A tryptophan sits among the hydrophobic side chains lining a pocket in the FKBP-type domain of Escherichia coli FkpA, a peptidyl-prolyl cis-trans isomerase. This domain is the target of the nanobody variants compared here.

Target sequence: SDTVVVNYKGTLIDGKEFDNSYTRGEPLSFRLDGVIPGWTEGLKNIKKGGKIKLVIPPELAYGKAGVPGIPPNSTLVFDVELLDVK

Starting nanobody: EVQLVESGGGVVQPGGSLRLSCAASGFTLRHSIMYWYRQAAGIERELIASIIFFDIIYYVDSVKGRFTISRDNSENTMYLQMNSLRAEDTGLYYCAKGYSMIRRYRSPDEYAKYWGQGTLVTVSS

Predicted starting complex, target first:
Amino acid sequence: SDTVVVNYKGTLIDGKEFDNSYTRGEPLSFRLDGVIPGWTEGLKNIKKGGKIKLVIPPELAYGKAGVPGIPPNSTLVFDVELLDVK
Amino acid sequence: EVQLVESGGGVVQPGGSLRLSCAASGFTLRHSIMYWYRQAAGIERELIASIIFFDIIYYVDSVKGRFTISRDNSENTMYLQMNSLRAEDTGLYYCAKGYSMIRRYRSPDEYAKYWGQGTLVTVSS
Repeated sequence: SDTVVVNYKGTLIDGKEFDNSYTRGEPLSFRLDGVIPGWTEGLKNIKKGGKIKLVIPPELAYGKAGVPGIPPNSTLVFDVELLDVK
Repeated sequence: EVQLVESGGGVVQPGGSLRLSCAASGFTLRHSIMYWYRQAAGIERELIASIIFFDIIYYVDSVKGRFTISRDNSENTMYLQMNSLRAEDTGLYYCAKGYSMIRRYRSPDEYAKYWGQGTLVTVSS
């Protein structure tokens, strides 16, 4: 699986921000097979320099259970900028 | 060089209070996903509280209303105020730093990337 480098901002459907690489001041590097399925699927066809908005239903994110900070059955919205593919 | 150092543990009587501290270095705590876990003897470590960015806070039911998570940005330190302590709160308390909120998880221990060494809390008369 590819390793990618991105900048991104994540919000709940109500606009509440739960993660943001820009405010941390550094991009995130990760393997595509280590993330929620909505990211894996959404980023398959994006190229370096590309930007995409992902609207990820709960079944492709954290589902019925959620995780701490992400309520059950949450739709997640991400603005993603692909910086590099390694 | 991410480091997390817990302190503030000790022995208290039931009904008492303690405030735990988690001093962070190597990253900016206020822009991170942070957790408190605890582990009683002979059982798996359990997540008890989290703070995500500025205003998303979570507690498990067993501590809700008794424990308060907070942080001091000027000291890069997270706190856990523990009130109305019970014998079942006895255990080793860990602070932990999480991954970004895009990662797949199979268990609560997988939420955390970096761990402190823990601070012991004993609630006994």

Every structure and every effect on binding described here is computed, not measured. Numbering is sequential along each chain and follows no antibody scheme. Residues belong to the nanobody unless assigned to the target, and each mutant is compared with the parent, the best design so far.

## Mutant 1

What does M101L do in CDR3?

Result: It is predicted to be tolerated, and the parent stays. Leucine keeps methionine's contacts with target F18 and I70 and the backbone hydrogen bond to target D19, though it loses the packing against D19. Another hydrophobic side chain apparently serves here.

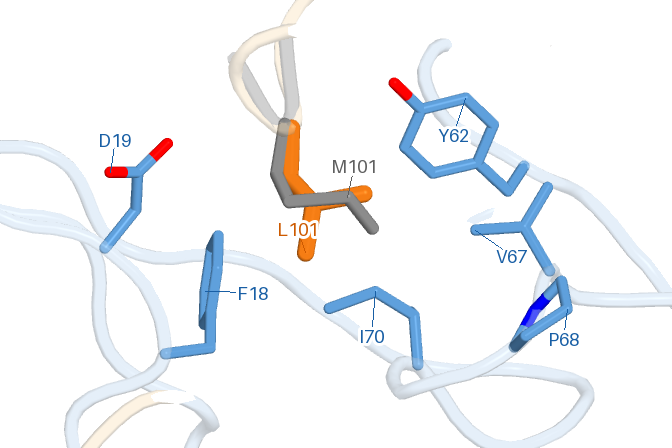
M101L near target F18, D19 and I70, with the old side chain gray, the new one orange and target residues blue. Each close-up shows one of several predicted models, with close polar atoms joined by dashes; only those that persist from model to model count as bonds in the text.

## Mutant 2

What about M101D at the same position?

Result: This mutant is predicted to bind worse. It cannot be placed reliably on the target, but a short, charged side chain probably suits target F18 and I70 poorly.

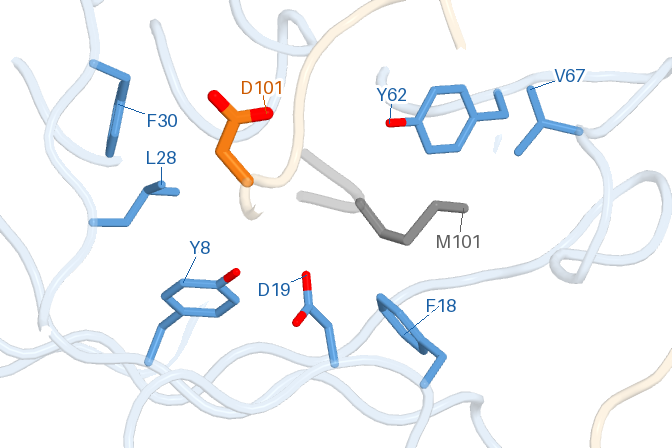
M101D laid onto the parent's pose, near target F18 and D19.

## Mutant 3

How does Y58S in CDR2 fare?

Result: Predicted binding is about the same, so tyrosine stays. Its ring rests against target P68, which serine only grazes, suggesting that this parent can spare the contact.

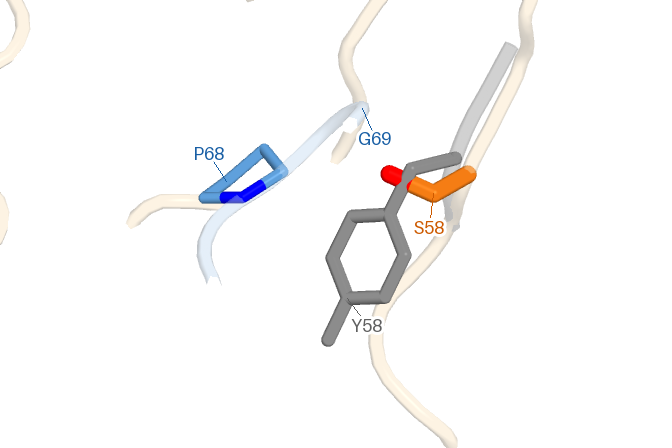
Y58S beside target P68 and G69.

## Mutant 4

What follows from R103Y in CDR3?

Result: The mutant is predicted to bind better and becomes the parent. Arginine offers only a backbone hydrogen bond to target Y62. Tyrosine keeps it and also lies against target F30 and V35, while nanobody M101 gains contact with target Y62. Covering this nonpolar surface likely explains the gain.

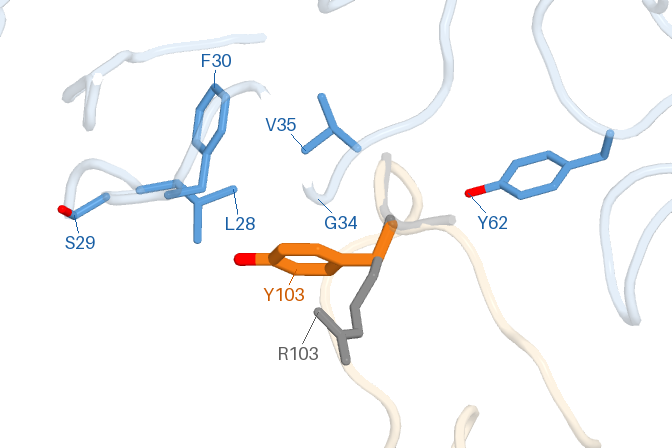
R103Y with target F30, V35 and Y62.

## Mutant 5

How does I52L in CDR2 compare?

Result: It is predicted to be tolerated, without displacing the parent. Isoleucine meets target F18 and G69, leucine only G69. Elsewhere, nanobody H31 reaches target R24 and nanobody F53 leaves target E17.

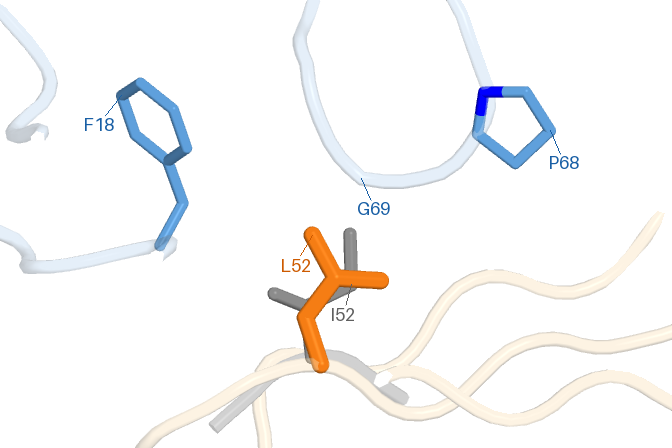
I52L near target F18 and G69.

## Mutant 6

What happens with I102Y in CDR3?

Result: The replacement is predicted to be severely damaging. Isoleucine nestles among target L28, F30, V35, W39 and F78, with a main-chain hydrogen bond to target I36. The mutant has no dependable pose; tyrosine is plausibly too bulky for this pocket.

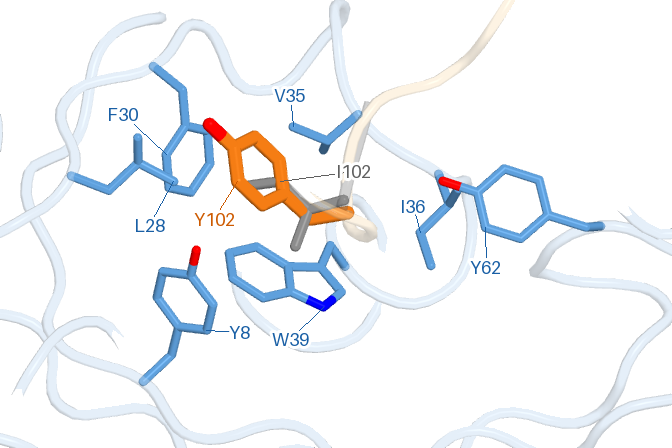
I102Y among target F30, V35 and W39.

## Mutant 7

How does I56F+Y111E, spanning CDR2 and CDR3, fare?

Result: The pair is predicted to bind far worse. In the parent, I56 contacts target K16, F18 and G69, and Y111 covers target V67 and P68. The mutant's placement is uncertain, and this comparison cannot separate the two replacements.

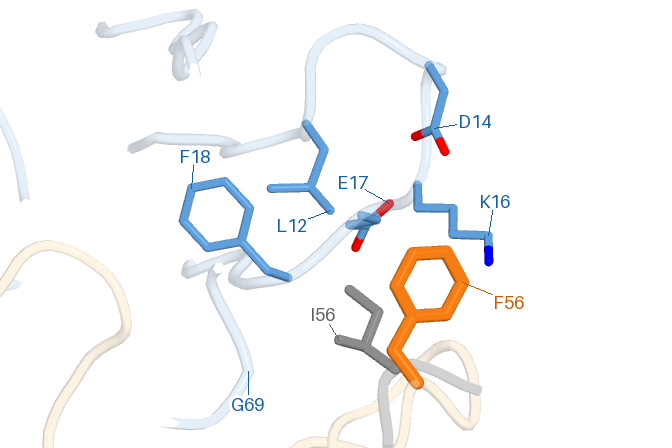
I56F laid onto the parent's pose, near target K16, F18 and G69.

## Mutant 8

What does I52L+F54G do in CDR2?

Result: It is predicted to be advantageous, and both replacements carry forward. Leucine again keeps target G69 and loses target F18. F54 has no stable partner, whereas glycine brushes target E17, and neighboring F53 gains contact with target T23. Since I52L alone is neutral, the benefit probably involves F54G, perhaps through a more flexible loop.

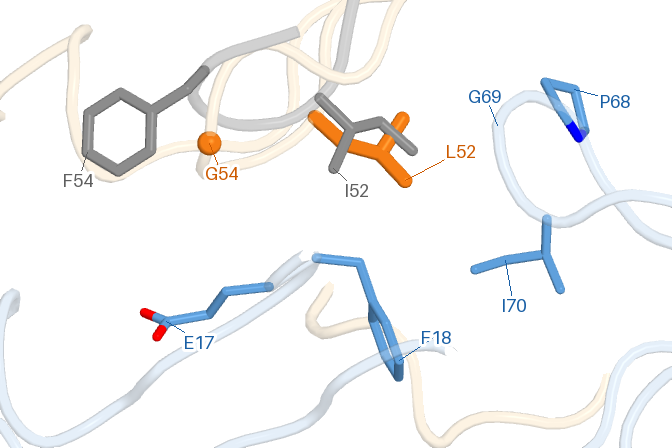
I52L+F54G near target E17, F18 and G69.

## Mutant 9

What does Y111E do on its own?

Result: Predicted binding is far worse. Glutamate gives up the ring's contacts with target V67 and P68, a nonpolar patch ill suited to a charge. M101 also loses target Y62 and V67, and R104 its main-chain bond to target G34, suggesting that Y111 braces CDR3.

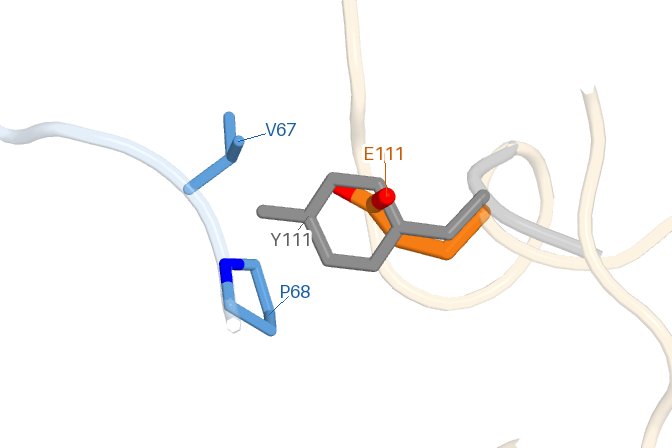
Y111E beside target V67 and P68.

## Mutant 10

How do the two lysines of Y103K+R104K compare?

Result: Together they are predicted to be damaging. K103 loses the ring's contacts with target F30 and V35. K104 retains the main-chain bond to target G34 but lacks arginine's hydrogen bonds to the target backbone at D33 and V35, and its contact with target I36. Either replacement could be responsible.

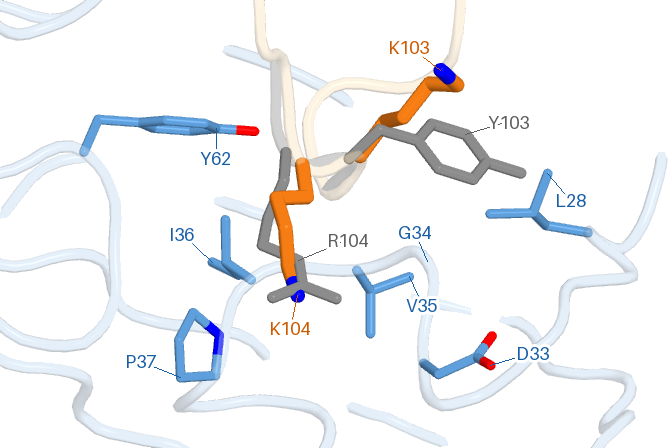
Y103K+R104K with target D33, G34, V35 and Y62.

## Mutant 11

What is the effect of F53G in CDR2?

Result: This mutant is predicted to bind better and is the new parent. Phenylalanine lies along target E17 through N20 and T23; glycine instead makes a main-chain hydrogen bond with target F18. Nanobody I33 and L52 gain contact with target D19 and F18, respectively, while H31 loses its hydrogen bond to target T23. Removing the ring may let the backbones approach more closely.

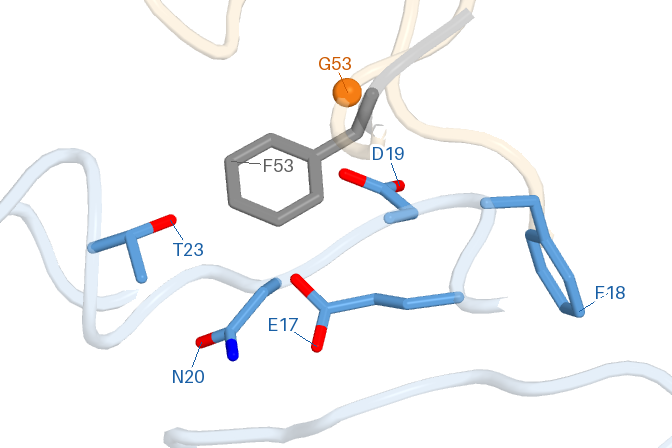
F53G beside target E17, F18, D19 and T23.

## Mutant 12

What about glycine in CDR3, with Y111G?

Result: It is predicted to bind worse. Contact with target V67 and P68 disappears, and M101, R104 and Y105 each lose some hold on the target. With no charge introduced, the missing ring itself seems to matter.

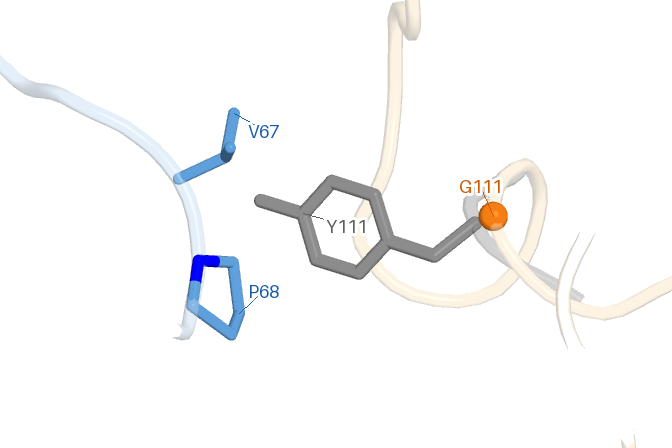
Y111G near target V67 and P68.

## Mutant 13

How does Y58I fare?

Result: The replacement is predicted to be damaging. Isoleucine contacts target G69 instead of P68, and nanobody I56 loses target K16 and G69. The branched side chain may unsettle this edge of CDR2.

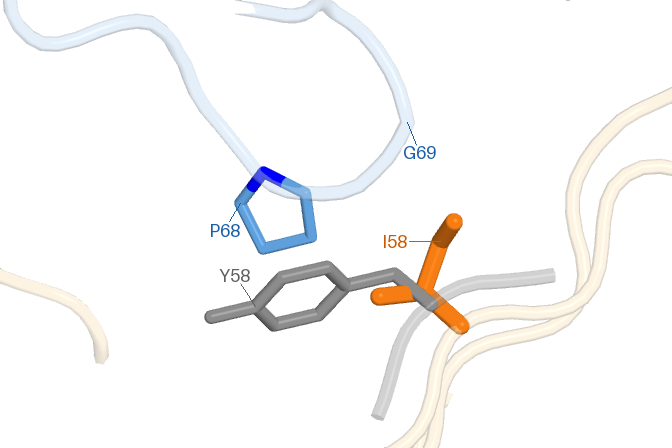
Y58I beside target P68 and G69.

## Mutant 14

What happens when L52I restores the starting residue?

Result: The mutant is predicted to bind worse. Both isomers touch target F18 and G69, so their contacts do not explain it, although I56 loses target K16. Their earlier tie suggests that the preference depends on the neighboring glycines.

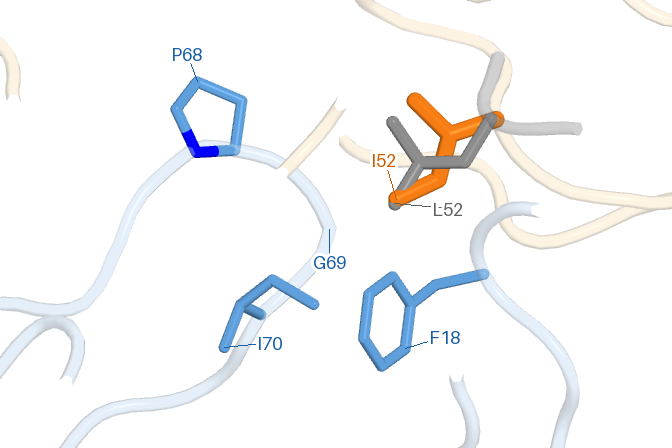
L52I near target F18 and G69.

## Mutant 15

What does a positive charge do in Y58R?

Result: Worse binding is predicted. Arginine leaves target P68 and only skims target G69 and P71. Serine is tolerated in an earlier parent, so the cost may reflect arginine's length or charge, or the altered CDR2.

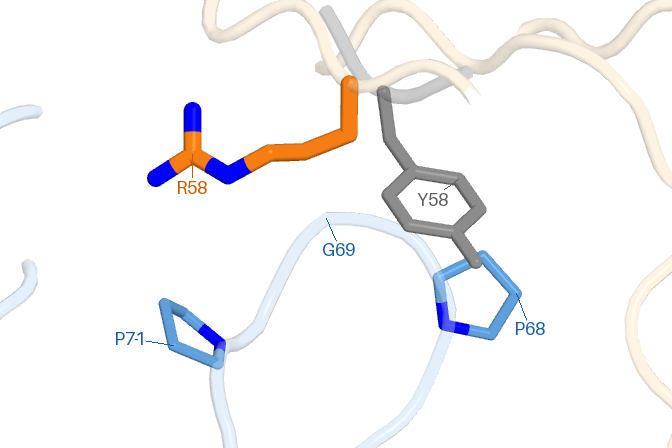
Y58R with target P68, G69 and P71.

## Mutant 16

How does M101S+Y105G compare?

Result: The pair is predicted to be damaging. S101 adds hydrogen bonds to target D19 and Y62 but loses methionine's packing against target Y62, V67 and I70. G105 drops the ring's contact with target Y62, and Y103 loses target F30. The new polar bonds apparently cannot make up for these losses.

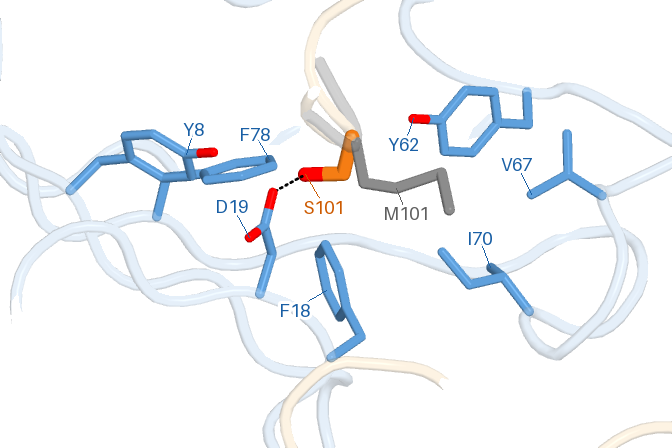
M101S among target D19, Y62, V67 and I70.

## Mutant 17

What follows from Y103N+Y105H?

Result: This mutant is predicted to bind worse. Asparagine makes only glancing contacts where tyrosine covers target F30 and V35, and histidine does not hold target Y62. Both are smaller and more polar, which probably leaves nonpolar surface uncovered, but their shares are unresolved.

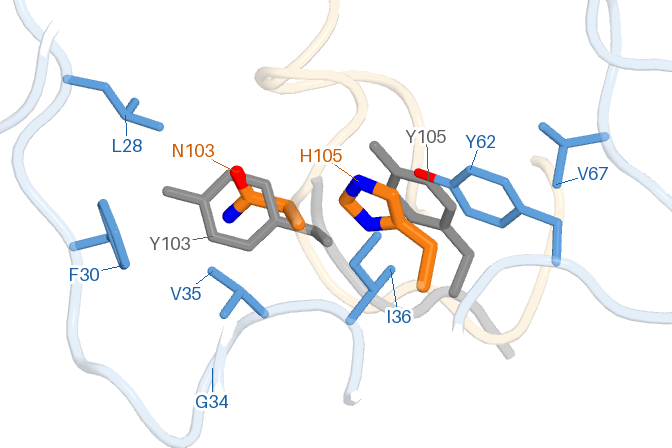
Y103N+Y105H near target F30, V35 and Y62.

## Mutant 18

What is the effect of I102M+Y103D?

Result: It is predicted to bind far worse. Methionine stays in the pocket and reaches target Y8, but loses target F30 and F78. Aspartate keeps only the backbone bond to target Y62, and nanobody S100 loses target Y8 and L28. Poorer pocket fit and a charge beside nonpolar residues may both contribute.

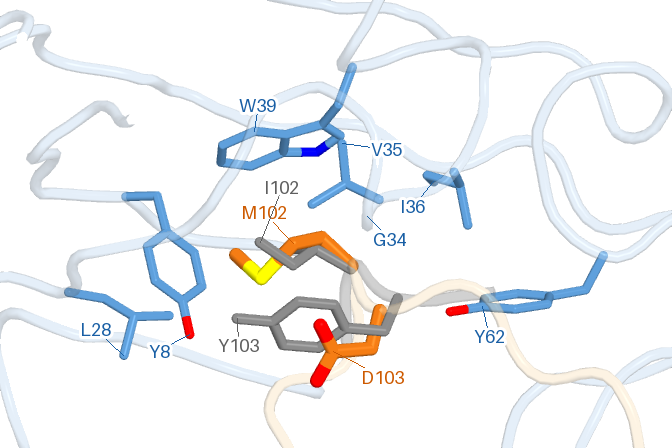
I102M+Y103D among target Y8, V35, W39 and Y62.

## Mutant 19

How does S50R+L52Y in CDR2 fare?

Result: The pair is predicted to be damaging. Arginine engages target P68 and G69, which serine hardly reaches, and tyrosine adds hydrogen bonds to target E17 and N20. However, G53 loses its main-chain bond to target F18, I56 leaves target G69 and M101 leaves target Y62. The added bulk may prevent the loop's close approach.

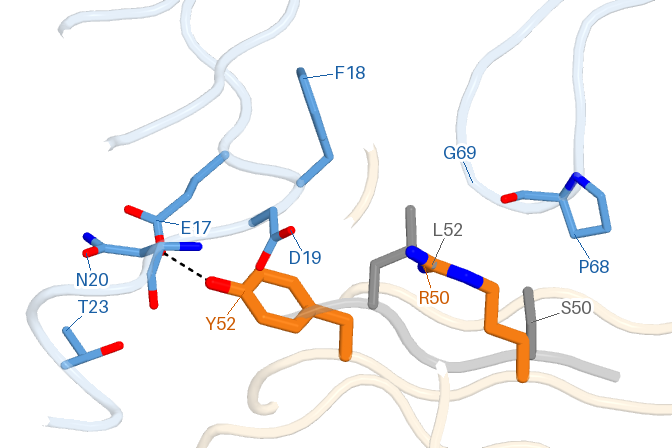
S50R+L52Y with target E17, F18, N20 and P68.

## What the predictions favor

The best design overall is mutant 11, which carries I52L+F53G+F54G+R103Y and is predicted to bind far better than the starting nanobody.

Its sequence: EVQLVESGGGVVQPGGSLRLSCAASGFTLRHSIMYWYRQAAGIERELIASILGGDIIYYVDSVKGRFTISRDNSENTMYLQMNSLRAEDTGLYYCAKGYSMIYRYRSPDEYAKYWGQGTLVTVSS

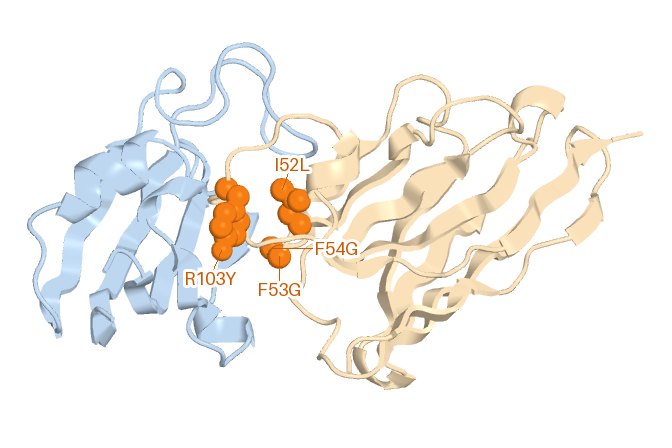
The whole final complex, with the target pale blue, the nanobody pale orange and the side chains that differ from the start as orange spheres.

The predictions favor a largely hydrophobic CDR3, with isoleucine at 102 in the pocket around target W39 and methionine or leucine at 101 against target F18 and I70. Tyrosine is preferred at 103, over target F30 and V35, and at 111, over target V67 and P68. R104, bonding to the target backbone, and Y105, against target Y62, also look useful, though both are replaced only in pairs.

In CDR2, the predictions favor a close backbone approach to target F18, with glycines at 53 and 54, leucine beside them at 52, and I56 and Y58 retained. They disfavor tyrosine in the pocket at 102, acidic side chains against nonpolar patches, loss of the ring at 111, and added CDR2 bulk that gains contacts at the expense of the backbone fit.